# Nanobody contacts with a bacterial 2'-5' RNA ligase family protein

The starting design is a nanobody (VHH) with no well-defined position on its target, a bacterial 2'-5' RNA ligase family protein. All structures and binding outcomes here are computer predictions, not measurements.

Target sequence: MGKDVFVILNFGSETEDYLKEVVKDSFPIYDLLSKPHLTLVHYPKINLKKLIRHTDEFMKTRQGLEIVLKVNRLEYLTLETVVCFPDFSSDLLKLYRDYTEKFKDKAEFYTTEDEWKPHITLYKGPASQIIMNNLTENFRPFKVRLKKIELSVNNKGNFEIVYSKEF

Starting design: EVQLVESGGGLVQPGGSLRLSCTTSTSILDKYIFGWYRQAPGKQRELVASIINEDYIFYADSMKGRFTISRDNARNTVFLEMNNLTTEDTAVYYCNAVLLGNFYPGGDYWGQGTQVTVSS

This is the structural model for those sequences.
Amino acid sequence: MGKDVFVILNFGSETEDYLKEVVKDSFPIYDLLSKPHLTLVHYPKINLKKLIRHTDEFMKTRQGLEIVLKVNRLEYLTLETVVCFPDFSSDLLKLYRDYTEKFKDKAEFYTTEDEWKPHITLYKGPASQIIMNNLTENFRPFKVRLKKIELSVNNKGNFEIVYSKEF
Amino acid sequence: EVQLVESGGGLVQPGGSLRLSCTTSTSILDKYIFGWYRQAPGKQRELVASIINEDYIFYADSMKGRFTISRDNARNTVFLEMNNLTTEDTAVYYCNAVLLGNFYPGGDYWGQGTQVTVSS
């Protein structure tokens, strides 16, 4: 039986708090925002135990790995999704390639290598143009440090972290 | 998962009014941002209105003063009241729901649409 799993990269609390405040200043009731993250890959149907084992093995040689991303741009990913894009990072691309090779055939189309556009979602929903206008007034380029890899299982819209490991 | 069913469309004369309803399959109104969109023939789908709660309601500029979005948690229903309709309002109207605070791809739901035709 397969699980719907997002493999995500998280940031430190200082960066998370910053992003939440930027969005909250633009849309004050958005206290219910999910934790900001960068999706490495989405597996709509994958064996969770095998994925956890793979992720744990992957992390054994990557303790202390430092990847810092410069985040310079606000853009629409889609008409309803406002994101910020990091600048190109060969370190991030290598991390992606090393992680995704084992289950390459399980990746959702927009997280396959040719389609993957690494990003941090700030808002998703029907008021995106209003949010983008407000964000543009307050947004400043910033740096993020990748702190954790996590596995987020989607169970009918309920997301649960079932694995978390620091670099 | 979440199903959205629109109703209340139909044929109406210019200057008339309609009330659209979007009923959800579960008791989820407080967890989602709801929106009404429309798509006229040959045009892109456009936002009409959106609602999180009574304090946070947005309207596209062209709809202000004529359209009202509201919700009824007890009936799991989101409404769009449309007044002073013109032929430019002729379109298929769609209800949309997006999980509040969801940053993951997916998690947005659409109804099948209801036709509104404004014609003399």
């Amino acid at each position: 039986m397969g699980k719907d799993v997002f493999v995500i990269l998280n940031f430190g609390s200082e960066t998370e708090d910053y992003l939440k405040e930027v969005v909250k200043d633009s849309f004050p009731i958005y206290d219910l925002l999910s934790k900001p993250h960068l999706t490495l890959v989405h597996y709509p149907k994958i064996n969770l135990k095998k994925l956890i084992r793979h992720t744990d093995e992957f992390m054994k040689t990557r303790q202390g790995l430092e990847i810092v991303l410069k985040v310079n741009r606000l853009e629409y990913l889609t008409l309803e999704t406002v994101v910020c894009f990091p600048d190109f990072s060969s370190d991030l691309l290598k991390l992606y390639r090393d992680y995704t090779e084992k289950f390459k055939d399980k990746a959702e189309f927009y997280t396959t290598e040719d389609e993957w556009k690494p990003h941090i979602t700030l808002y998703k929903g029907p008021a995106s143009q209003i949010i983008m206008n407000n964000l543009t007034e307050n947004f400043r380029p910033f740096k993020v440090r990748l702190k954790k890899i996590e596995l987020s299982v989607n169970n009918k819209g309920n997301f649960e972290i079932v694995y978390s490991k620091e670099f | 998962e979440v199903q959205l069913v629109e109703s209340g469309g139909g044929l109406v004369q210019p200057g008339g009014s309609l009330r659209l309803s979007c009923t959800t399959s579960t008791s989820i109104l407080d967890k989602y941002i709801f929106g009404w969109y429309r798509q006229a023939p040959g045009k892109q789908r456009e936002l009409v209105a959106s609602i999180i709660n009574e304090d946070y309601i947005f309207y596209a500029d062209s709809m202000k003063g004529r359209f009202t979005i509201s919700r009824d948690n007890a009936r799991n229903t989101v409404f769009l009241e449309m007044n002073n309709l013109t032929t430019e309002d002729t379109a298929v109207y769609y209800c949309n729901a997006v999980l509040l605070g969801n940053f993951y791809p997916g998690g947005d739901y659409w109804g099948q649409g209801t036709q509104v035709t404004v014609s003399s």

Numbering runs sequentially along each chain, without an antibody scheme. Each trial mutates the best binder so far, called the incumbent, and is compared with it.

## The three CDR loops

Trial 1 makes F34->H in CDR1, where the phenylalanine has no assignable contacts. Predicted binding strength seems about level with the incumbent. The more polar ring leaves the placement just as uncertain, and the mutation is not kept.

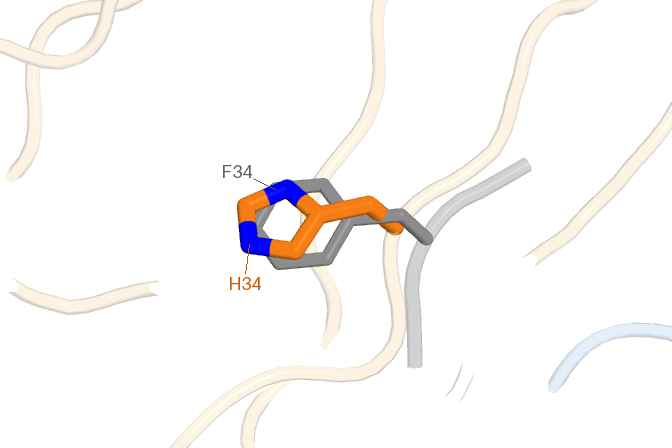
F34->H, with no target residue near enough to draw; close-ups show old side chains in gray, new ones in orange and target residues in blue. In every panel, a dashed line is a polar contact in that particular model; the description keeps to bonds found in a majority of the models.

Trial 2 combines Y56->R + P105->A, in CDR2 and CDR3, neither with known partners. This binder is predicted to bind more weakly. It gives up an aromatic ring and a loop-stiffening proline, but without a dependable pose, contacts cannot explain the loss.

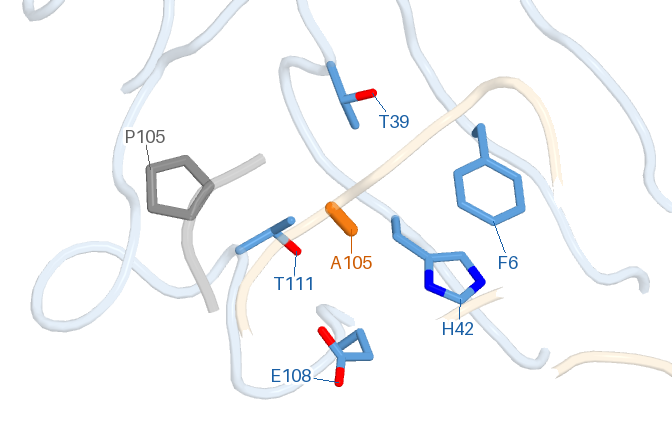
P105->A near target F6, T39 and H42, with the old binder overlaid on the new pose.

Trial 3 tests S50->I + F58->V + N96->W, two CDR2 positions and one in CDR3, again without established contacts. Against the incumbent, the set likely loses on predicted binding. The binder remains unplaced, so the cause is unclear.

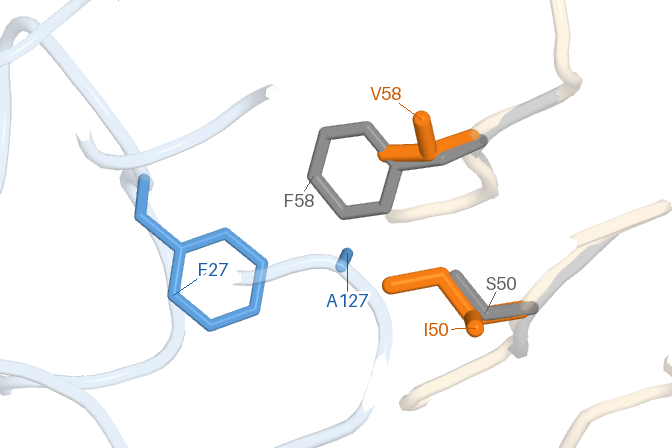
S50->I and F58->V near target F27 and A127, with the old binder overlaid on the new pose.

## CDR3 and neighbouring positions

Trial 4 makes N102->V + Y104->W in CDR3, where no partners can be assigned either. Predicted binding strength seems lower. The greasier loop finds no definite site, leaving no contacts to interpret.

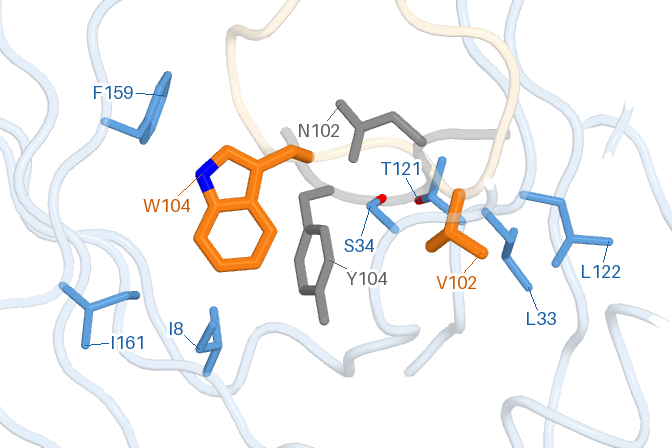
N102->V and Y104->W near target L33, S34 and F159, with the old binder overlaid on the new pose.

Trial 5 makes F103->L alone, replacing a CDR3 ring that has no defined contacts. This binder is predicted to bind far more strongly and becomes the incumbent. It now has a clear pose: L103 nestles against target L33, P36, T121 and Y123, and its backbone hydrogen bonds to target S34. Leucine is still hydrophobic but smaller and more flexible, so it probably fits this pocket better than a rigid ring.

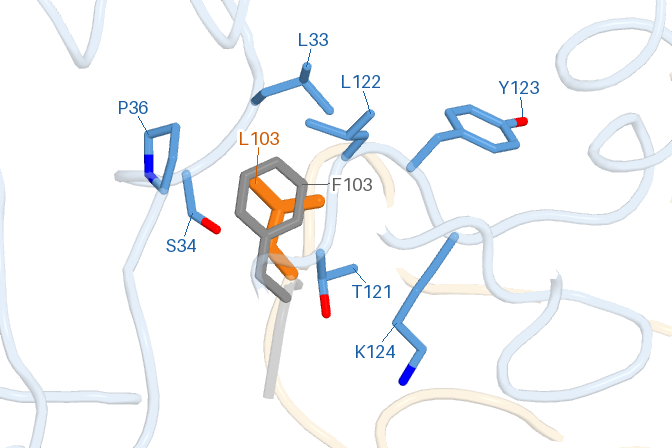
F103->L among target L33, S34, P36, T121 and Y123.

Trial 6 combines G101->V + L103->E. The G101 backbone hydrogen bonds to target S34, and L103 fills the pocket just described. Against the incumbent, the pair likely loses heavily on predicted binding. The pose is no longer reliable. Burying a charge is costly, and valine may forbid a backbone shape that glycine allows; either could be responsible.

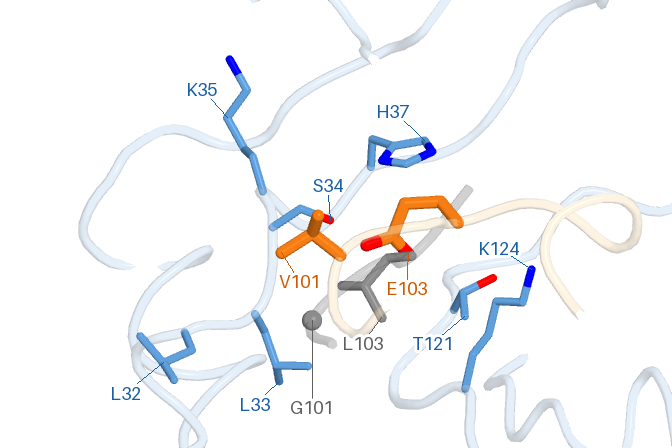
G101->V and L103->E near target L33, S34 and T121, overlaid on the incumbent's pose.

Trial 7 tests F34->L + Y104->E. F34 only grazes target P126. Y104 lies against target F6, H37, S152 and F159, hydrogen bonding to S152 and, through its backbone, to K124. Predicted binding strength seems far lower. L34 still grazes the proline. E104 touches target S34 and F159 and keeps the backbone bond, but loses the other partners, while nearby CDR3 contacts rearrange. A carboxylate probably suits this largely aromatic site poorly.

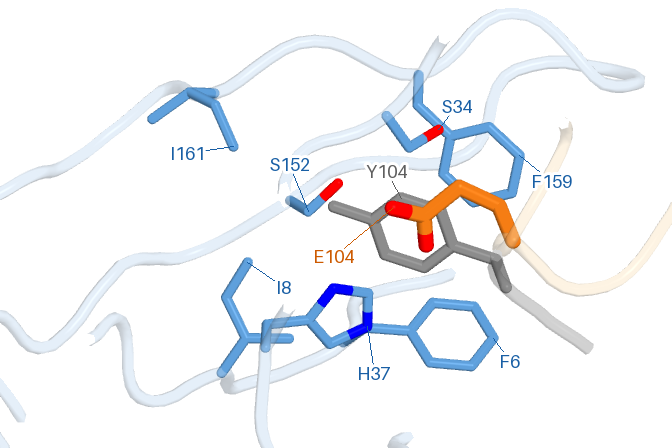
Y104->E beside target F6, H37, S152 and F159.

Trial 8 makes I33->L + Y104->S + D108->S. I33 in CDR1 rests on target F27 and P126, Y104 occupies its aromatic site, and D108 forms a salt bridge with target K124, though close to the like-charged E80. This binder is predicted to bind far more weakly. No trustworthy pose remains. Removing both the ring and the salt bridge is a plausible cause, but the three effects cannot be separated.

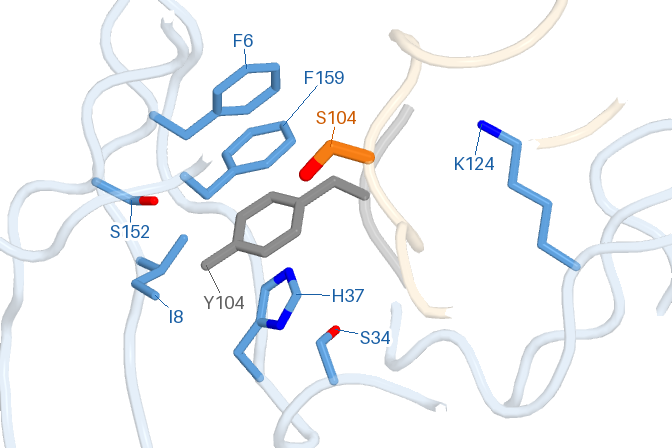
Y104->S near target F6, H37, K124 and F159.

## Along the target's F27 and P126 loops

Trial 9 combines G35->Y + Y56->S. G35 in CDR1 skims target P126, and Y56 covers target P28 and I29. Against the incumbent, the pair likely loses by a wide margin on predicted binding. The binder shifts: Y35 only brushes target G125 and P126, S56 hardly reaches I29, and binder L47 and V98 lose packing on the target's K124–P126 stretch. The new ring may wedge the surfaces apart, while serine is probably too short to replace tyrosine.

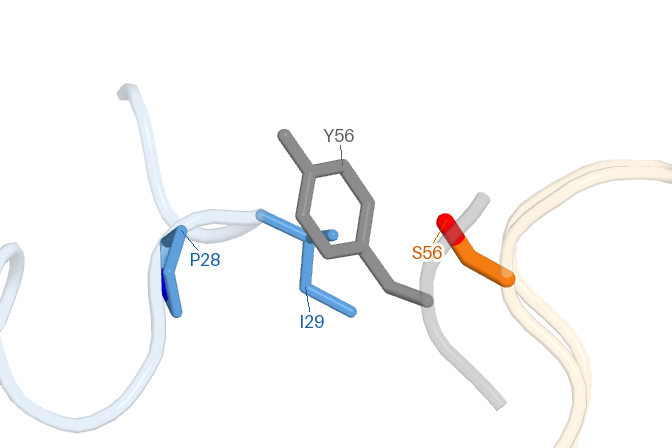
Y56->S beside target P28 and I29.

Trial 10 tests L100->S + G101->L in CDR3. L100 leans on target F27 and L32, and G101 makes backbone hydrogen bonds to target S34. Predicted binding strength seems far lower. The placement becomes uncertain, as it did in trial 6. Position 101 may have no room for a side chain, although losing the hydrophobic L100 could also account for this.

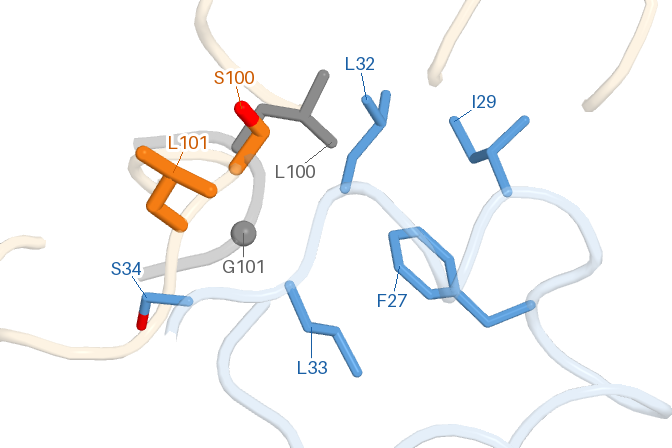
L100->S and G101->L near target F27, L32 and S34, overlaid on the incumbent's pose.

Trial 11 makes I28->D + F58->I. I28 in CDR1 has no lasting contact, and F58 touches target I130. This binder is predicted to bind more strongly and takes over as incumbent. D28 stays clear of the target, I58 keeps the I130 contact, and the binder's framework Y37 gains packing and a hydrogen bond with target E80. A small reseating may explain the gain, but neither mutation can be credited alone.

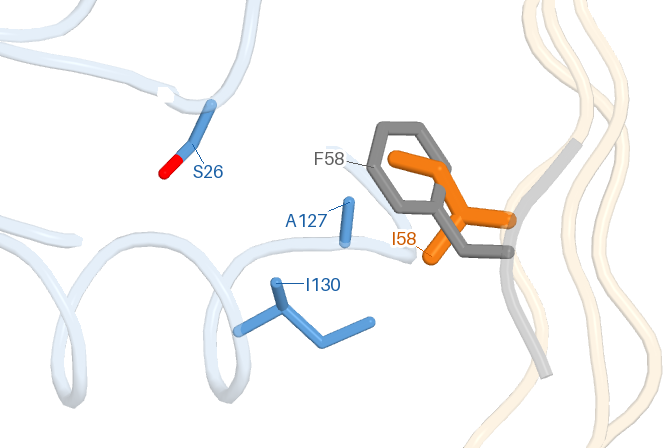
F58->I near target S26, A127 and I130.

Trial 12 combines S50->E + Y56->T. S50 sits against target P126, and Y56 against target P28 and I29. Against the incumbent, the pair likely loses badly on predicted binding. The model no longer settles on a pose. Glutamate probably brings unwanted bulk and charge to the proline, and threonine offers much less packing surface than tyrosine.

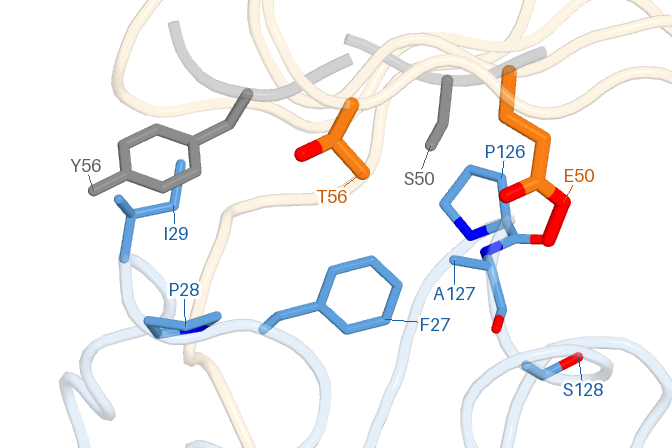
S50->E and Y56->T near target F27, P28, I29 and P126.

## The CDR3 anchors and their supporting loops

Trial 13 makes L103->F, restoring the original residue where leucine contacts target L33, P36, T121 and Y123 and bonds to S34 through its backbone. Predicted binding strength seems far lower. The ring instead meets target Y30, S34, T121 and L122, without that hydrogen bond, and binder R45 leaves target L79. This single mutation agrees with trial 5, suggesting that the pocket selects for shape as well as hydrophobicity.

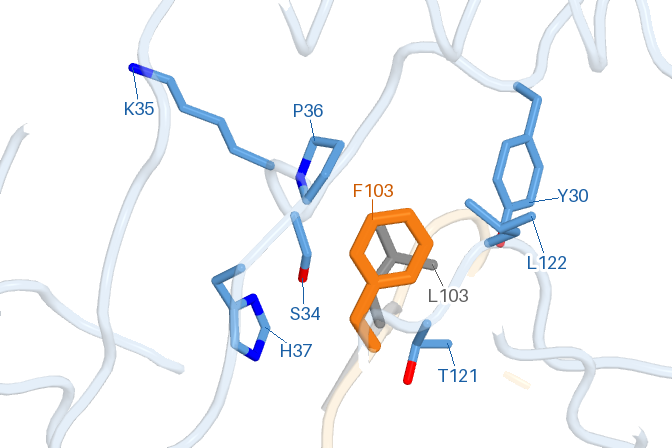
L103->F among target Y30, S34, P36, T121 and L122.

Trial 14 tests G35->A + I52->V + E54->D. G35 skims target P126, I52 in CDR2 contacts target F27 and I29, and E54 has no consistent partner. This binder is predicted to bind more strongly, and all three mutations are carried forward. A35 now packs against the proline, V52 keeps both partners, and D54 remains free. Binder I33, L47 and L99 gain target Y30, A127 and L33, respectively, while a few contacts lapse, including binder I58 with target I130. A methyl group may fill a gap too small for the tyrosine of trial 9, though its contribution is not isolated.

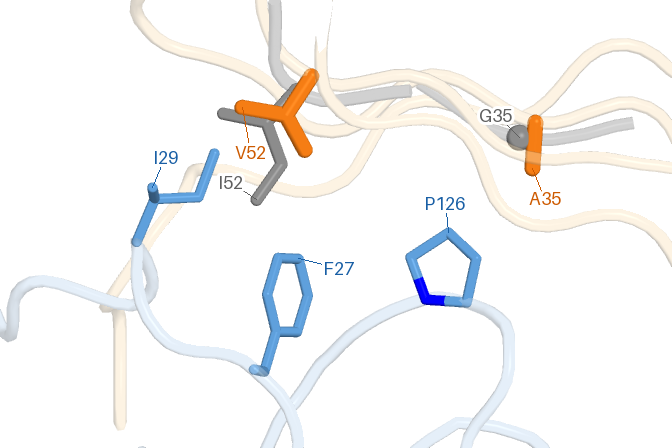
G35->A and I52->V beside target F27, I29 and P126.

Trial 15 makes S50->R + Y56->R. S50 touches target P126, while Y56 now spans target F27, P28 and I29 and hydrogen bonds to the S26 backbone. Against the incumbent, the pair likely loses heavily on predicted binding. R50 reaches target P126 and A127. R56 gains a salt bridge to target D31 but gives up F27 and S26, and binder I33 and Y37 lose packing. An exposed salt bridge probably cannot repay the loss of a close fit.

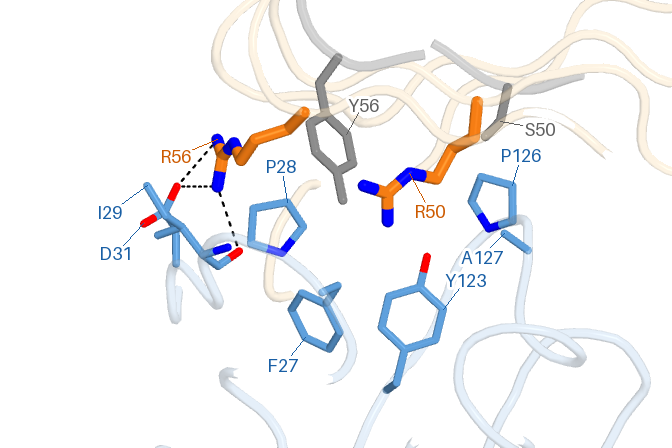
S50->R and Y56->R near target F27, P28, I29, D31 and P126.

Trial 16 combines I58->S + Y104->W. I58 rests on target A127, and Y104 holds its aromatic site, now also touching target S34. Predicted binding strength seems far lower. S58 hydrogen bonds to target S128. W104 reaches target I8 but loses F6, S34 and the hydrogen bond to S152, and binder I33 slips off target F27 and Y30. The larger ring, which lacks a hydroxyl, may seat the loop differently, although serine could share the blame.

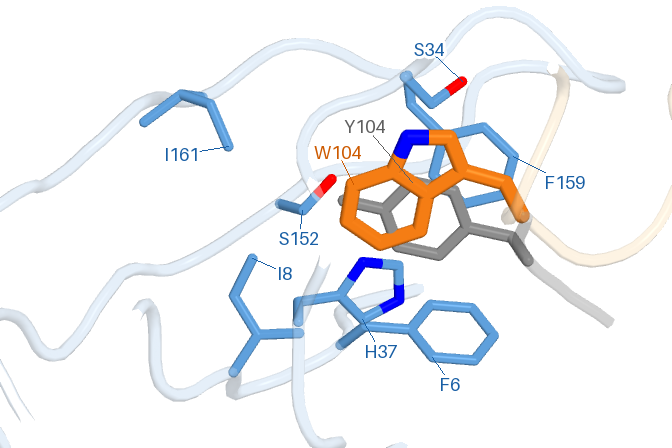
Y104->W among target F6, I8, H37, S152 and F159.

Trial 17 tests Y56->I + L99->F + Y104->L. Both tyrosines make the packing and hydrogen bonds described above, and L99 touches target L33. This binder is predicted to bind far more weakly. Its position on the target becomes doubtful. Aliphatic side chains probably cannot replace the tyrosines' flat faces and hydroxyls, and F99 may add crowding.

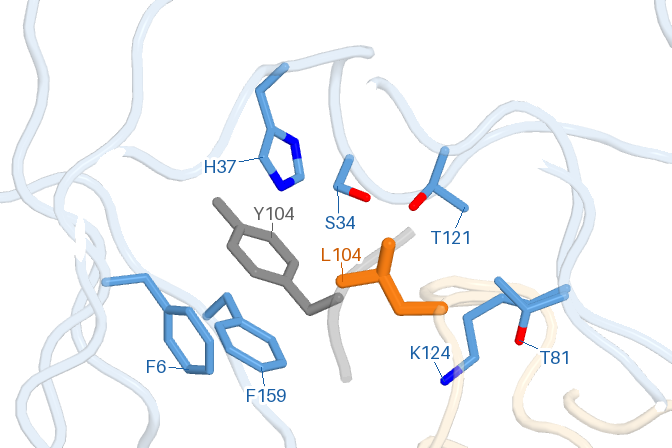
Y104->L near target F6, H37 and F159, overlaid on the incumbent's pose.

Trial 18 makes N96->H + L99->S. N96 hydrogen bonds to target E80, and L99 lies against target L33. Against the incumbent, the pair likely loses by a large margin on predicted binding. H96 keeps the hydrogen bond, but S99 has no stable contact. Binder G101 regains bonds to target S34, while binder Y37 loses packing on target L79 and E80, and binder V52 leaves target F27. Both the missing leucine and the bulkier histidine may disturb the fit.

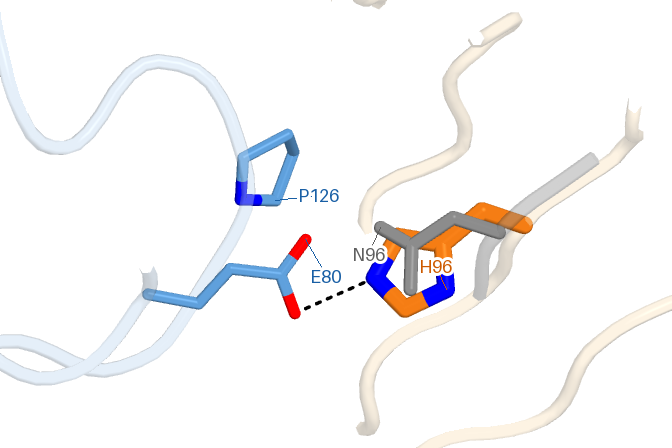
N96->H near target E80 and P126.

## What this target wants

The best design comes from trial 14 and carries I28->D + G35->A + I52->V + E54->D + F58->I + F103->L. It has a well-defined modelled interface and is predicted to bind far more strongly than the start.

Final design: EVQLVESGGGLVQPGGSLRLSCTTSTSDLDKYIFAWYRQAPGKQRELVASIVNDDYIIYADSMKGRFTISRDNARNTVFLEMNNLTTEDTAVYYCNAVLLGNLYPGGDYWGQGTQVTVSS

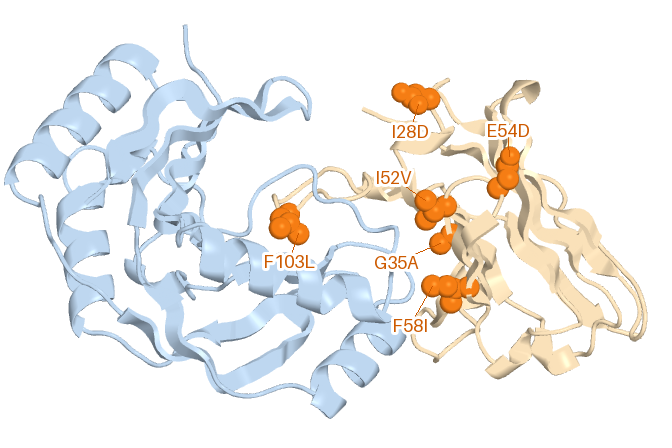
The final complex, with the target pale blue, the binder pale orange and side chains that differ from the start as orange spheres.

The predictions most clearly favor leucine over phenylalanine at binder position 103, which ends up against target L32, P36 and T121. The other preferences rest on grouped mutations and final contacts, so they are less certain. They point to tyrosine at 104, for the target's F6, H37, S152 and F159 site, and at 56, along target S26–I29. Glycine at 101 lets the binder's backbone pair with the target's, supported by hydrophobic L99 and L100.

Around target P126, the modelled fit favors small side chains at binder positions 35 and 50, with aliphatic I33, V52 and V98 covering this loop and the one bearing target F27. Polar support comes from binder Y37 and N96 bonding to target E80, and from binder D108 pairing with target K124.

The predictions argue against charge at binder positions 50, 103 and 104, bulk at 35 and 101, and replacing either tyrosine at 56 or 104, even when a new salt bridge is on offer.